# Nanobody mutations against a nucleotidyl transferase domain

A tyrosine on a β-strand is the landmark of this site, with helices and a run of charged side chains nearby. The target is a polymerase nucleotidyl transferase domain-containing protein from an Acidobacteriota bacterium, possibly just one domain of it. All structures and binding effects here come from computation, not experiment.

Target: MSGRQKYFQLNHEYPLFDEVGSIVAKTIGVVLQIAKSLKKLEGVQEAYLYGSFARNQQDSASDIDVLVVGNPKGGALAEEMRKLERRLGREINYTVLAPKEFESRRARKDAFLENVWHNKRVSLVGAA

Starting nanobody: QVQLVESGGGLAQAGGSLRLSCAASGRTSRTRTTAWFRQPPGKEREFVAAGNWRRGSTYYADSVKGRFTISRDNAKNTVYLQMNSLKPEDTAVYYCAASEANWFSSPENVVYWGQGTQVTVSS

This is the structural model for those sequences.
Amino acid sequence: MSGRQKYFQLNHEYPLFDEVGSIVAKTIGVVLQIAKSLKKLEGVQEAYLYGSFARNQQDSASDIDVLVVGNPKGGALAEEMRKLERRLGREINYTVLAPKEFESRRARKDAFLENVWHNKRVSLVGAA
Amino acid sequence: QVQLVESGGGLAQAGGSLRLSCAASGRTSRTRTTAWFRQPPGKEREFVAAGNWRRGSTYYADSVKGRFTISRDNAKNTVYLQMNSLKPEDTAVYYCAASEANWFSSPENVVYWGQGTQVTVSS
Repeated sequence: MSGRQKYFQLNHEYPLFDEVGSIVAKTIGVVLQIAKSLKKLEGVQEAYLYGSFARNQQDSASDIDVLVVGNPKGGALAEEMRKLERRLGREINYTVLAPKEFESRRARKDAFLENVWHNKRVSLVGAA
Repeated sequence: QVQLVESGGGLAQAGGSLRLSCAASGRTSRTRTTAWFRQPPGKEREFVAAGNWRRGSTYYADSVKGRFTISRDNAKNTVYLQMNSLKPEDTAVYYCAASEANWFSSPENVVYWGQGTQVTVSS
């Protein structure tokens, strides 16, 4: 059996494959870059990507949404986020919750965290 | 660089009101959240209130909820803390704080601090 049959099947899907592949590669690249930057910081206990990027529904104007749980120094976190924004060409909207505040809000079913947890999210730091 | 300058502190009677102002200058375009912290005599700095001006959301410590209101005048780049029904336990140095995050409530997460303004509430 020649490789022509596999090549033919790839050719039938080739136009869509480039578009889908581009979307997935951008999401993976965003995840990897943000995770790497956050892991440099002391005090980041958990972090998550959510919103359109986590759902692979981003467009060219979409902001990147990040939740950080921990007590990182604000200046250090801001500097890393500015670097990421320049590299990624997008604004990063991030929310920082101290661990006790995170636990308290989860326990009372805070609307923001309920939304994050009822939709797709990607772990950037730590395991939830 | 962002610089924050508080004003409006002073002496008030219990049950009275004060309005604090926090004027921001410098490269303020990246400042998304402004907050007030306070440091009572002999205690650590504690969260009071915060506002995210892009989203229009606000958050208050339980001890001030219903009595204090945070607001902003975008034209003047100034954030206010309206303090009503003041109590002696509201006596503290009040600090304006800012971050580039959409939300923060811990002093470690602050990017810019003001110098502070004294509020004293007498019985």

Numbering runs sequentially along each chain, with no antibody scheme. The nanobody's CDR3 pairs with the target strand from that tyrosine, Tyr94, to Val96, while CDR1 and CDR2 supply salt bridges. Each variant is built on and compared with the working design, the best so far.

## R32Y

First up is R32Y in CDR1. Predicted call: it reduces binding. Arg32 forms a salt bridge with target Glu91 and a hydrogen bond with target Asn93, whereas tyrosine only grazes Glu91. Losing the charge pair is the likely cost.

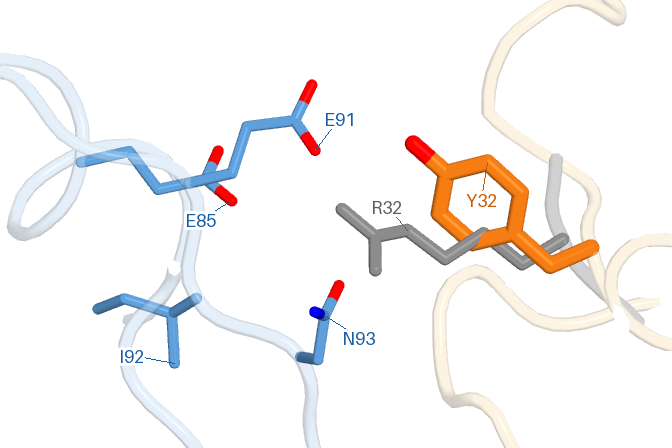
R32Y near target Glu91 and Asn93, with the old side chain gray, the new one orange and target residues blue. In every panel, a dashed line is a polar contact in that particular model; the text counts only contacts that most of the models share.

## N109R

With N109R in CDR3, affinity will probably fall sharply. Asn109 hydrogen-bonds to the target's Pro72 backbone and rests against its Val96. With arginine, no reliable pose emerges, so perhaps a long, charged side chain cannot fit there.

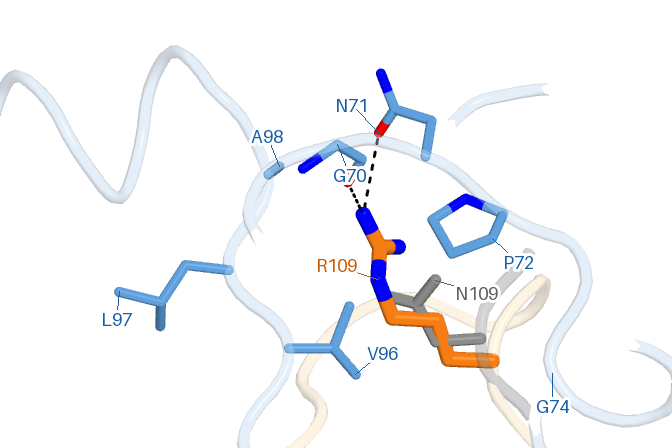
N109R with target Pro72, Val96 and their neighbors.

## R32H, A101M and N109Q

Introducing R32H, A101M and N109Q is expected to lower binding greatly. They alter the partners of target Glu91, Tyr94 and Pro72, respectively. The complex cannot be modelled with confidence, and no single mutation can be blamed.

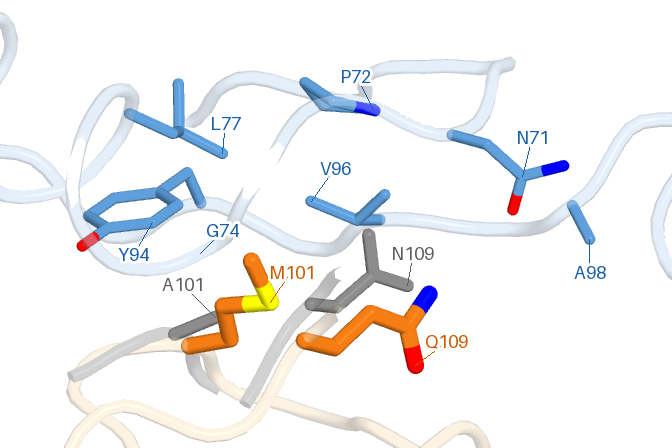
N109Q and A101M near target Pro72, Tyr94 and Val96.

## A101P

A101P likely disfavors complex formation strongly. Ala101, in CDR3, lies against target Tyr94. Proline keeps that contact and adds target Val96, so the contacts don't explain the drop. Its ring may crowd or strain the loop beside the strand pairing.

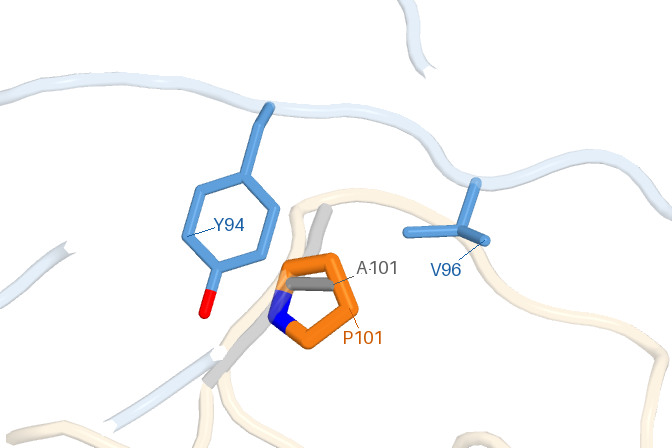
A101P beside target Tyr94 and Val96.

## R55G, E100Y and F104S

Status of R55G, E100Y and F104S: predicted affinity diminished versus the working design. Arg55 in CDR2 and Phe104 in CDR3 have only glancing contacts to lose. At CDR3 position 100, tyrosine trades the salt bridge with target Arg82 for contact with target Ala78. Binder Ser105 and Asn109 also lose hydrogen bonds, and gains elsewhere don't compensate. The missing Arg82 bridge is a plausible but unisolated cause.

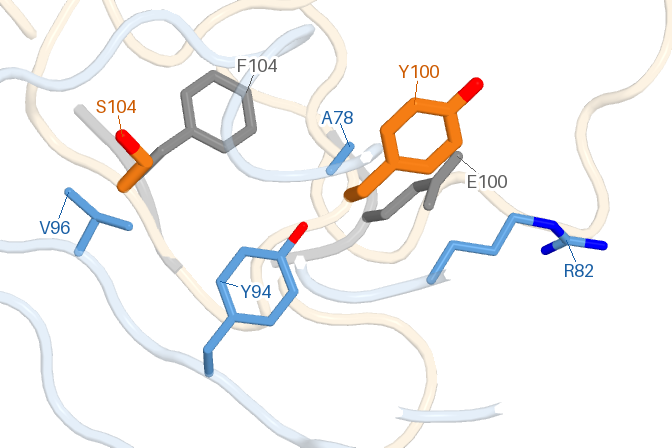
E100Y and F104S with target Ala78, Arg82, Tyr94 and Val96.

## N102D

Next is N102D in CDR3. Predicted call: it enhances binding. Asparagine and aspartate make the same backbone-to-backbone hydrogen bond with target Tyr94, so the contacts leave the gain unexplained. The mutation preserves shape while adding negative charge, and Asp102 joins the working design.

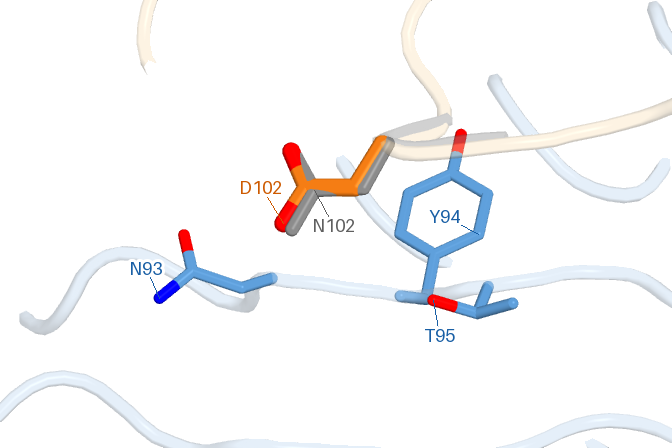
N102D alongside target Asn93, Tyr94 and Thr95.

## R54H

With R54H in CDR2, affinity will probably stay put. Arg54 bridges to target Asp63 and Glu91, while histidine merely brushes target Asn93. Those bridges seem dispensable, perhaps because binder Arg32 also pairs with Glu91. The working design keeps Arg54.

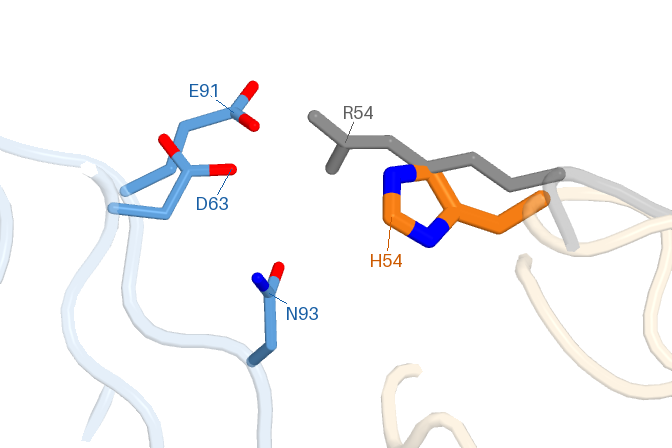
R54H near target Asp63, Glu91 and Asn93.

## E100S, S105F and N109R

Introducing E100S, S105F and N109R is predicted to lower binding severely. Serine cannot form a salt bridge with target Arg82, and phenylalanine adds bulk near target Val96 and Glu101. No dependable pose results. N109R does this alone, so the variant says little about the other two.

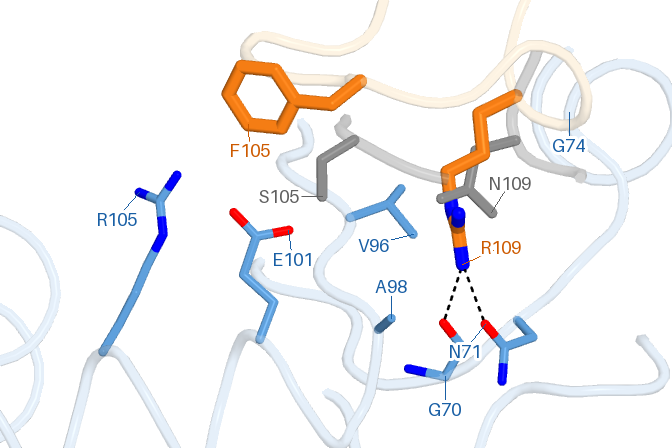
N109R and S105F around target Asn71, Val96 and Glu101.

## N109H

N109H likely favors complex formation. Histidine shifts the hydrogen bond from the target's Pro72 backbone to its Gly70 backbone, and extends the contact with target Val96 along Leu97 and Ala98. A compact polar ring seems to fill this spot while still satisfying the backbone. His109 is carried forward.

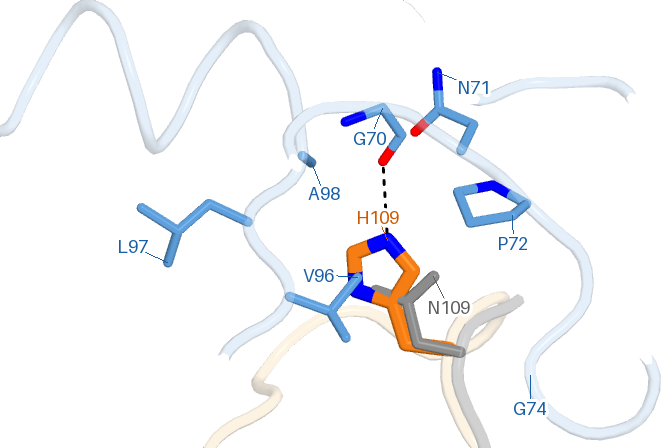
N109H among target Gly70, Pro72, Val96, Leu97 and Ala98.

## R32K

Status of R32K: predicted affinity retained. Lysine gives up arginine's bridge to target Glu85, but holds on to target Glu91 and Asn93 and adds a hydrogen bond to the target's Ile92 backbone. Together with the tyrosine result, this suggests that positive charge matters more than exact shape. Arg32 stays.

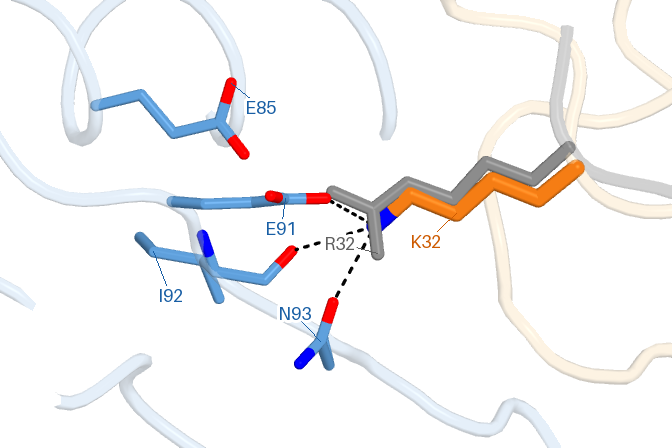
R32K facing target Glu85, Glu91, Ile92 and Asn93.

## V111Q

Now for V111Q in CDR3. Predicted call: essentially no change in binding. Valine sits on target Gly74 and Gly75, and glutamine on Gly74 and Ala78. These small residues apparently leave room on the helix for either side chain. The mutation is not adopted here.

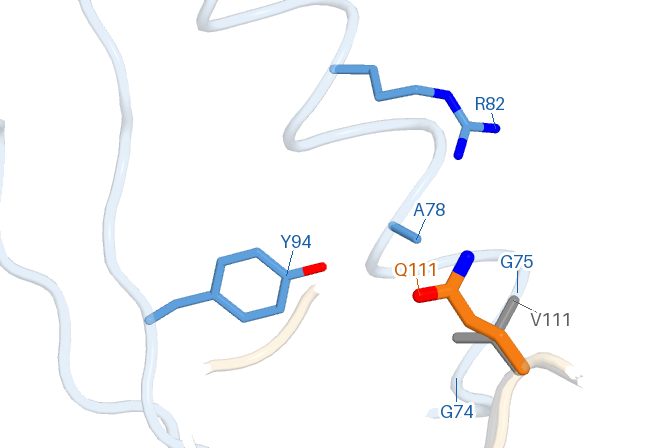
V111Q over target Gly74, Gly75 and Ala78.

## E100I, E108K and V110T

With E100I, E108K and V110T, affinity will probably drop steeply. Isoleucine removes the charge facing target Arg82, lysine reverses the charge where CDR3 hydrogen-bonds to the target's Gly74 backbone, and threonine replaces a marginal contact. No trustworthy pose is found. Stripping negative charge from CDR3 may be responsible, but the effects cannot be separated.

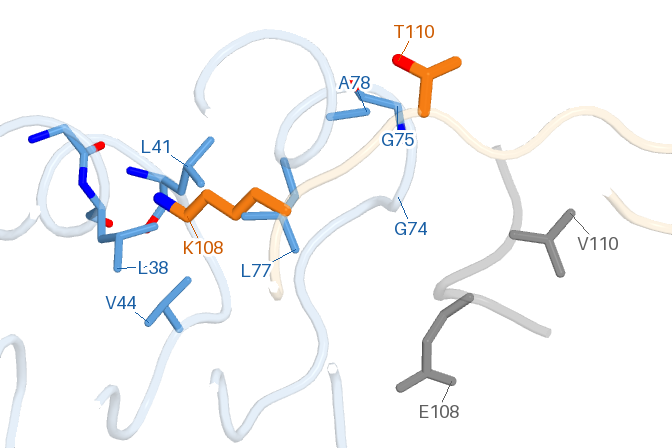
E108K and V110T laid onto the earlier design's pose, with target Gly74, Gly75, Leu77 and Ala78.

## F104M

Introducing F104M should leave predicted binding intact. Phenylalanine only skims target Val96, and methionine has no lasting contact, so this side chain seems to contribute little. Neighboring binder Trp103 loses its backbone bond to Val96 but gains contact with target Arg105. Phe104 remains.

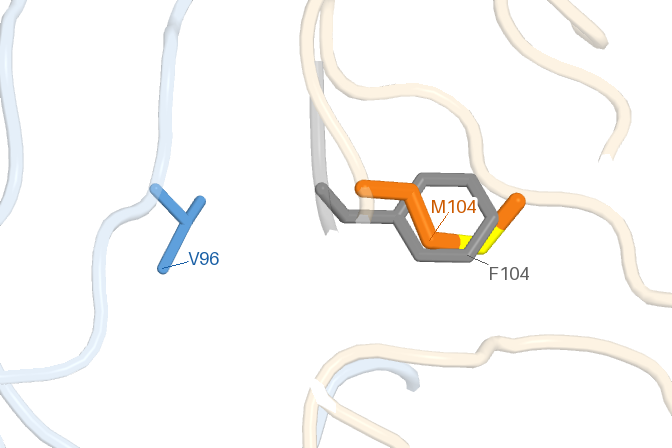
F104M near target Val96.

## A101L

A101L likely disfavors complex formation by a wide margin. Leucine reaches beyond target Tyr94 to Leu77 and Val96, while binder Trp103 loses its hydrogen bond to target Glu101. As with proline, more contact comes with a much poorer outcome, suggesting that anything bulkier than alanine disturbs the loop's fit.

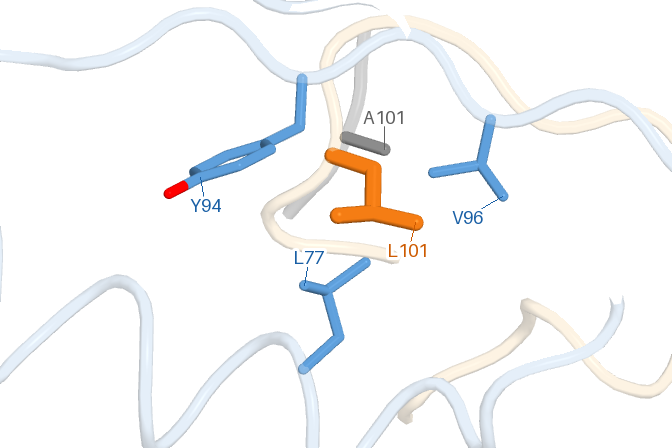
A101L among target Leu77, Tyr94 and Val96.

## T31I, W103Q and V111Q

Status of T31I, W103Q and V111Q: predicted affinity improved over the working design. CDR1 position 31 has no persistent target contact before or after, and Gln111 again lies on target Gly74 and Ala78. Gln103 keeps tryptophan's contact with target Thr95 and backbone bond to Val96, but hydrogen-bonds to target Arg105 in place of Glu101.

Binder Ser105 also gives up its hydrogen bond to Glu101, settling against target Leu97 and bonding to the Val96 and Ala98 backbones. A slimmer residue at 103 may let the strand pairing extend, though no variant tests W103Q alone. All three mutations are carried forward.

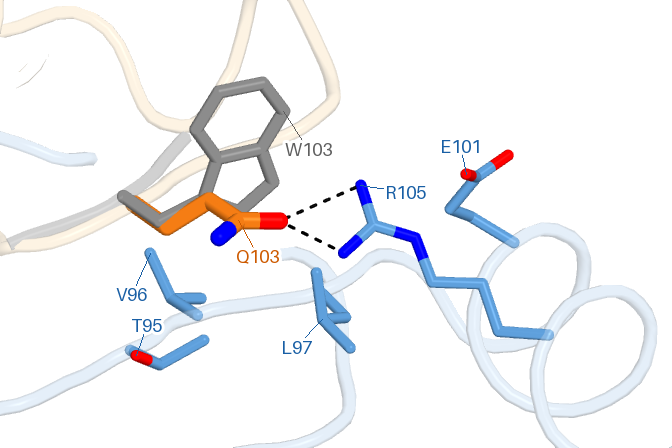
W103Q with target Thr95, Val96, Leu97, Glu101 and Arg105.

## D102N, Q103W and H109F

Here are D102N, Q103W and H109F together. Predicted call: they reduce binding drastically. The first two restore starting residues, and binder Ser105 loses its backbone bonds to target Val96 and Ala98. Phenylalanine covers much the same surface as histidine, but its ring cannot hydrogen-bond to target Gly70. Any of the three could contribute.

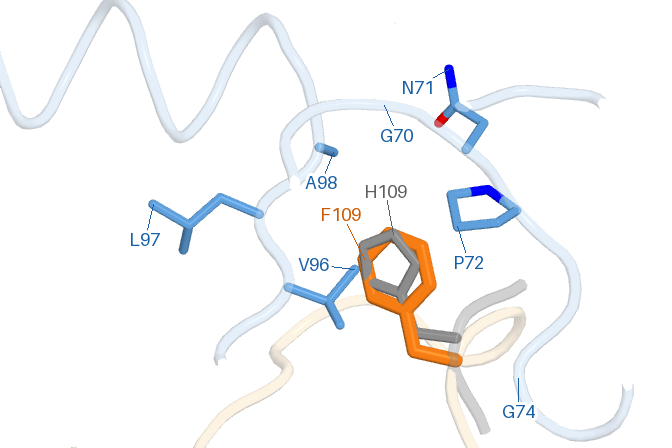
H109F among target Gly70, Asn71, Pro72 and Val96 through Ala98.

## H109G

With H109G, affinity will probably decrease. Glycine forfeits the hydrogen bond to target Gly70 and the contacts with target Asn71 and Val96 through Ala98, leaving only faint contact with Pro72 and Gly74. The histidine ring appears to do real work, and it stays.

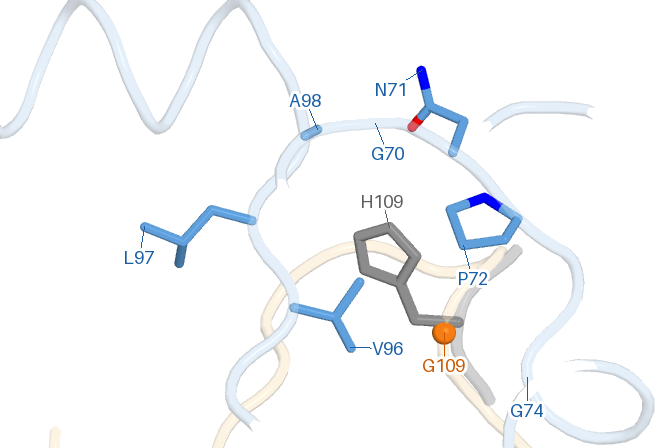
H109G near target Gly70, Pro72, Gly74 and Val96.

## What this target wants

The best design carries T31I, N102D, W103Q, N109H and V111Q. It is predicted to bind far better than the starting nanobody, with a confidently modelled interface.

Final nanobody: QVQLVESGGGLAQAGGSLRLSCAASGRTSRIRTTAWFRQPPGKEREFVAAGNWRRGSTYYADSVKGRFTISRDNAKNTVYLQMNSLKPEDTAVYYCAASEADQFSSPEHVQYWGQGTQVTVSS

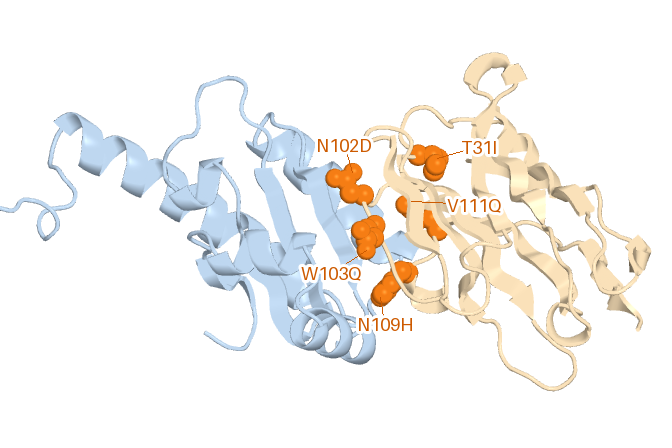
The final complex, with the target pale blue, the binder pale orange and side chains that differ from the start as orange spheres.

The predictions favor a CDR3 that pairs backbone to backbone with target Tyr94 and Val96, using binder positions 102, 103 and 105. They prefer small alanine at 101, aspartate at 102 and histidine at 109, where a polar ring both fills space and bonds to the target backbone. Glutamine at 103 is favored only as part of a combination.

Around that core, they favor arginine or lysine at binder position 32, facing target Glu91. Keeping binder Glu100 opposite target Arg82 looks prudent, although it is never changed alone. Binder positions 54, 104 and 111 tolerate the single substitutions tried.

The computed results argue against tyrosine at 32, proline or leucine at 101, and arginine or glycine at 109. Beside target Tyr94 especially, they favor a close backbone fit over extra side-chain contact.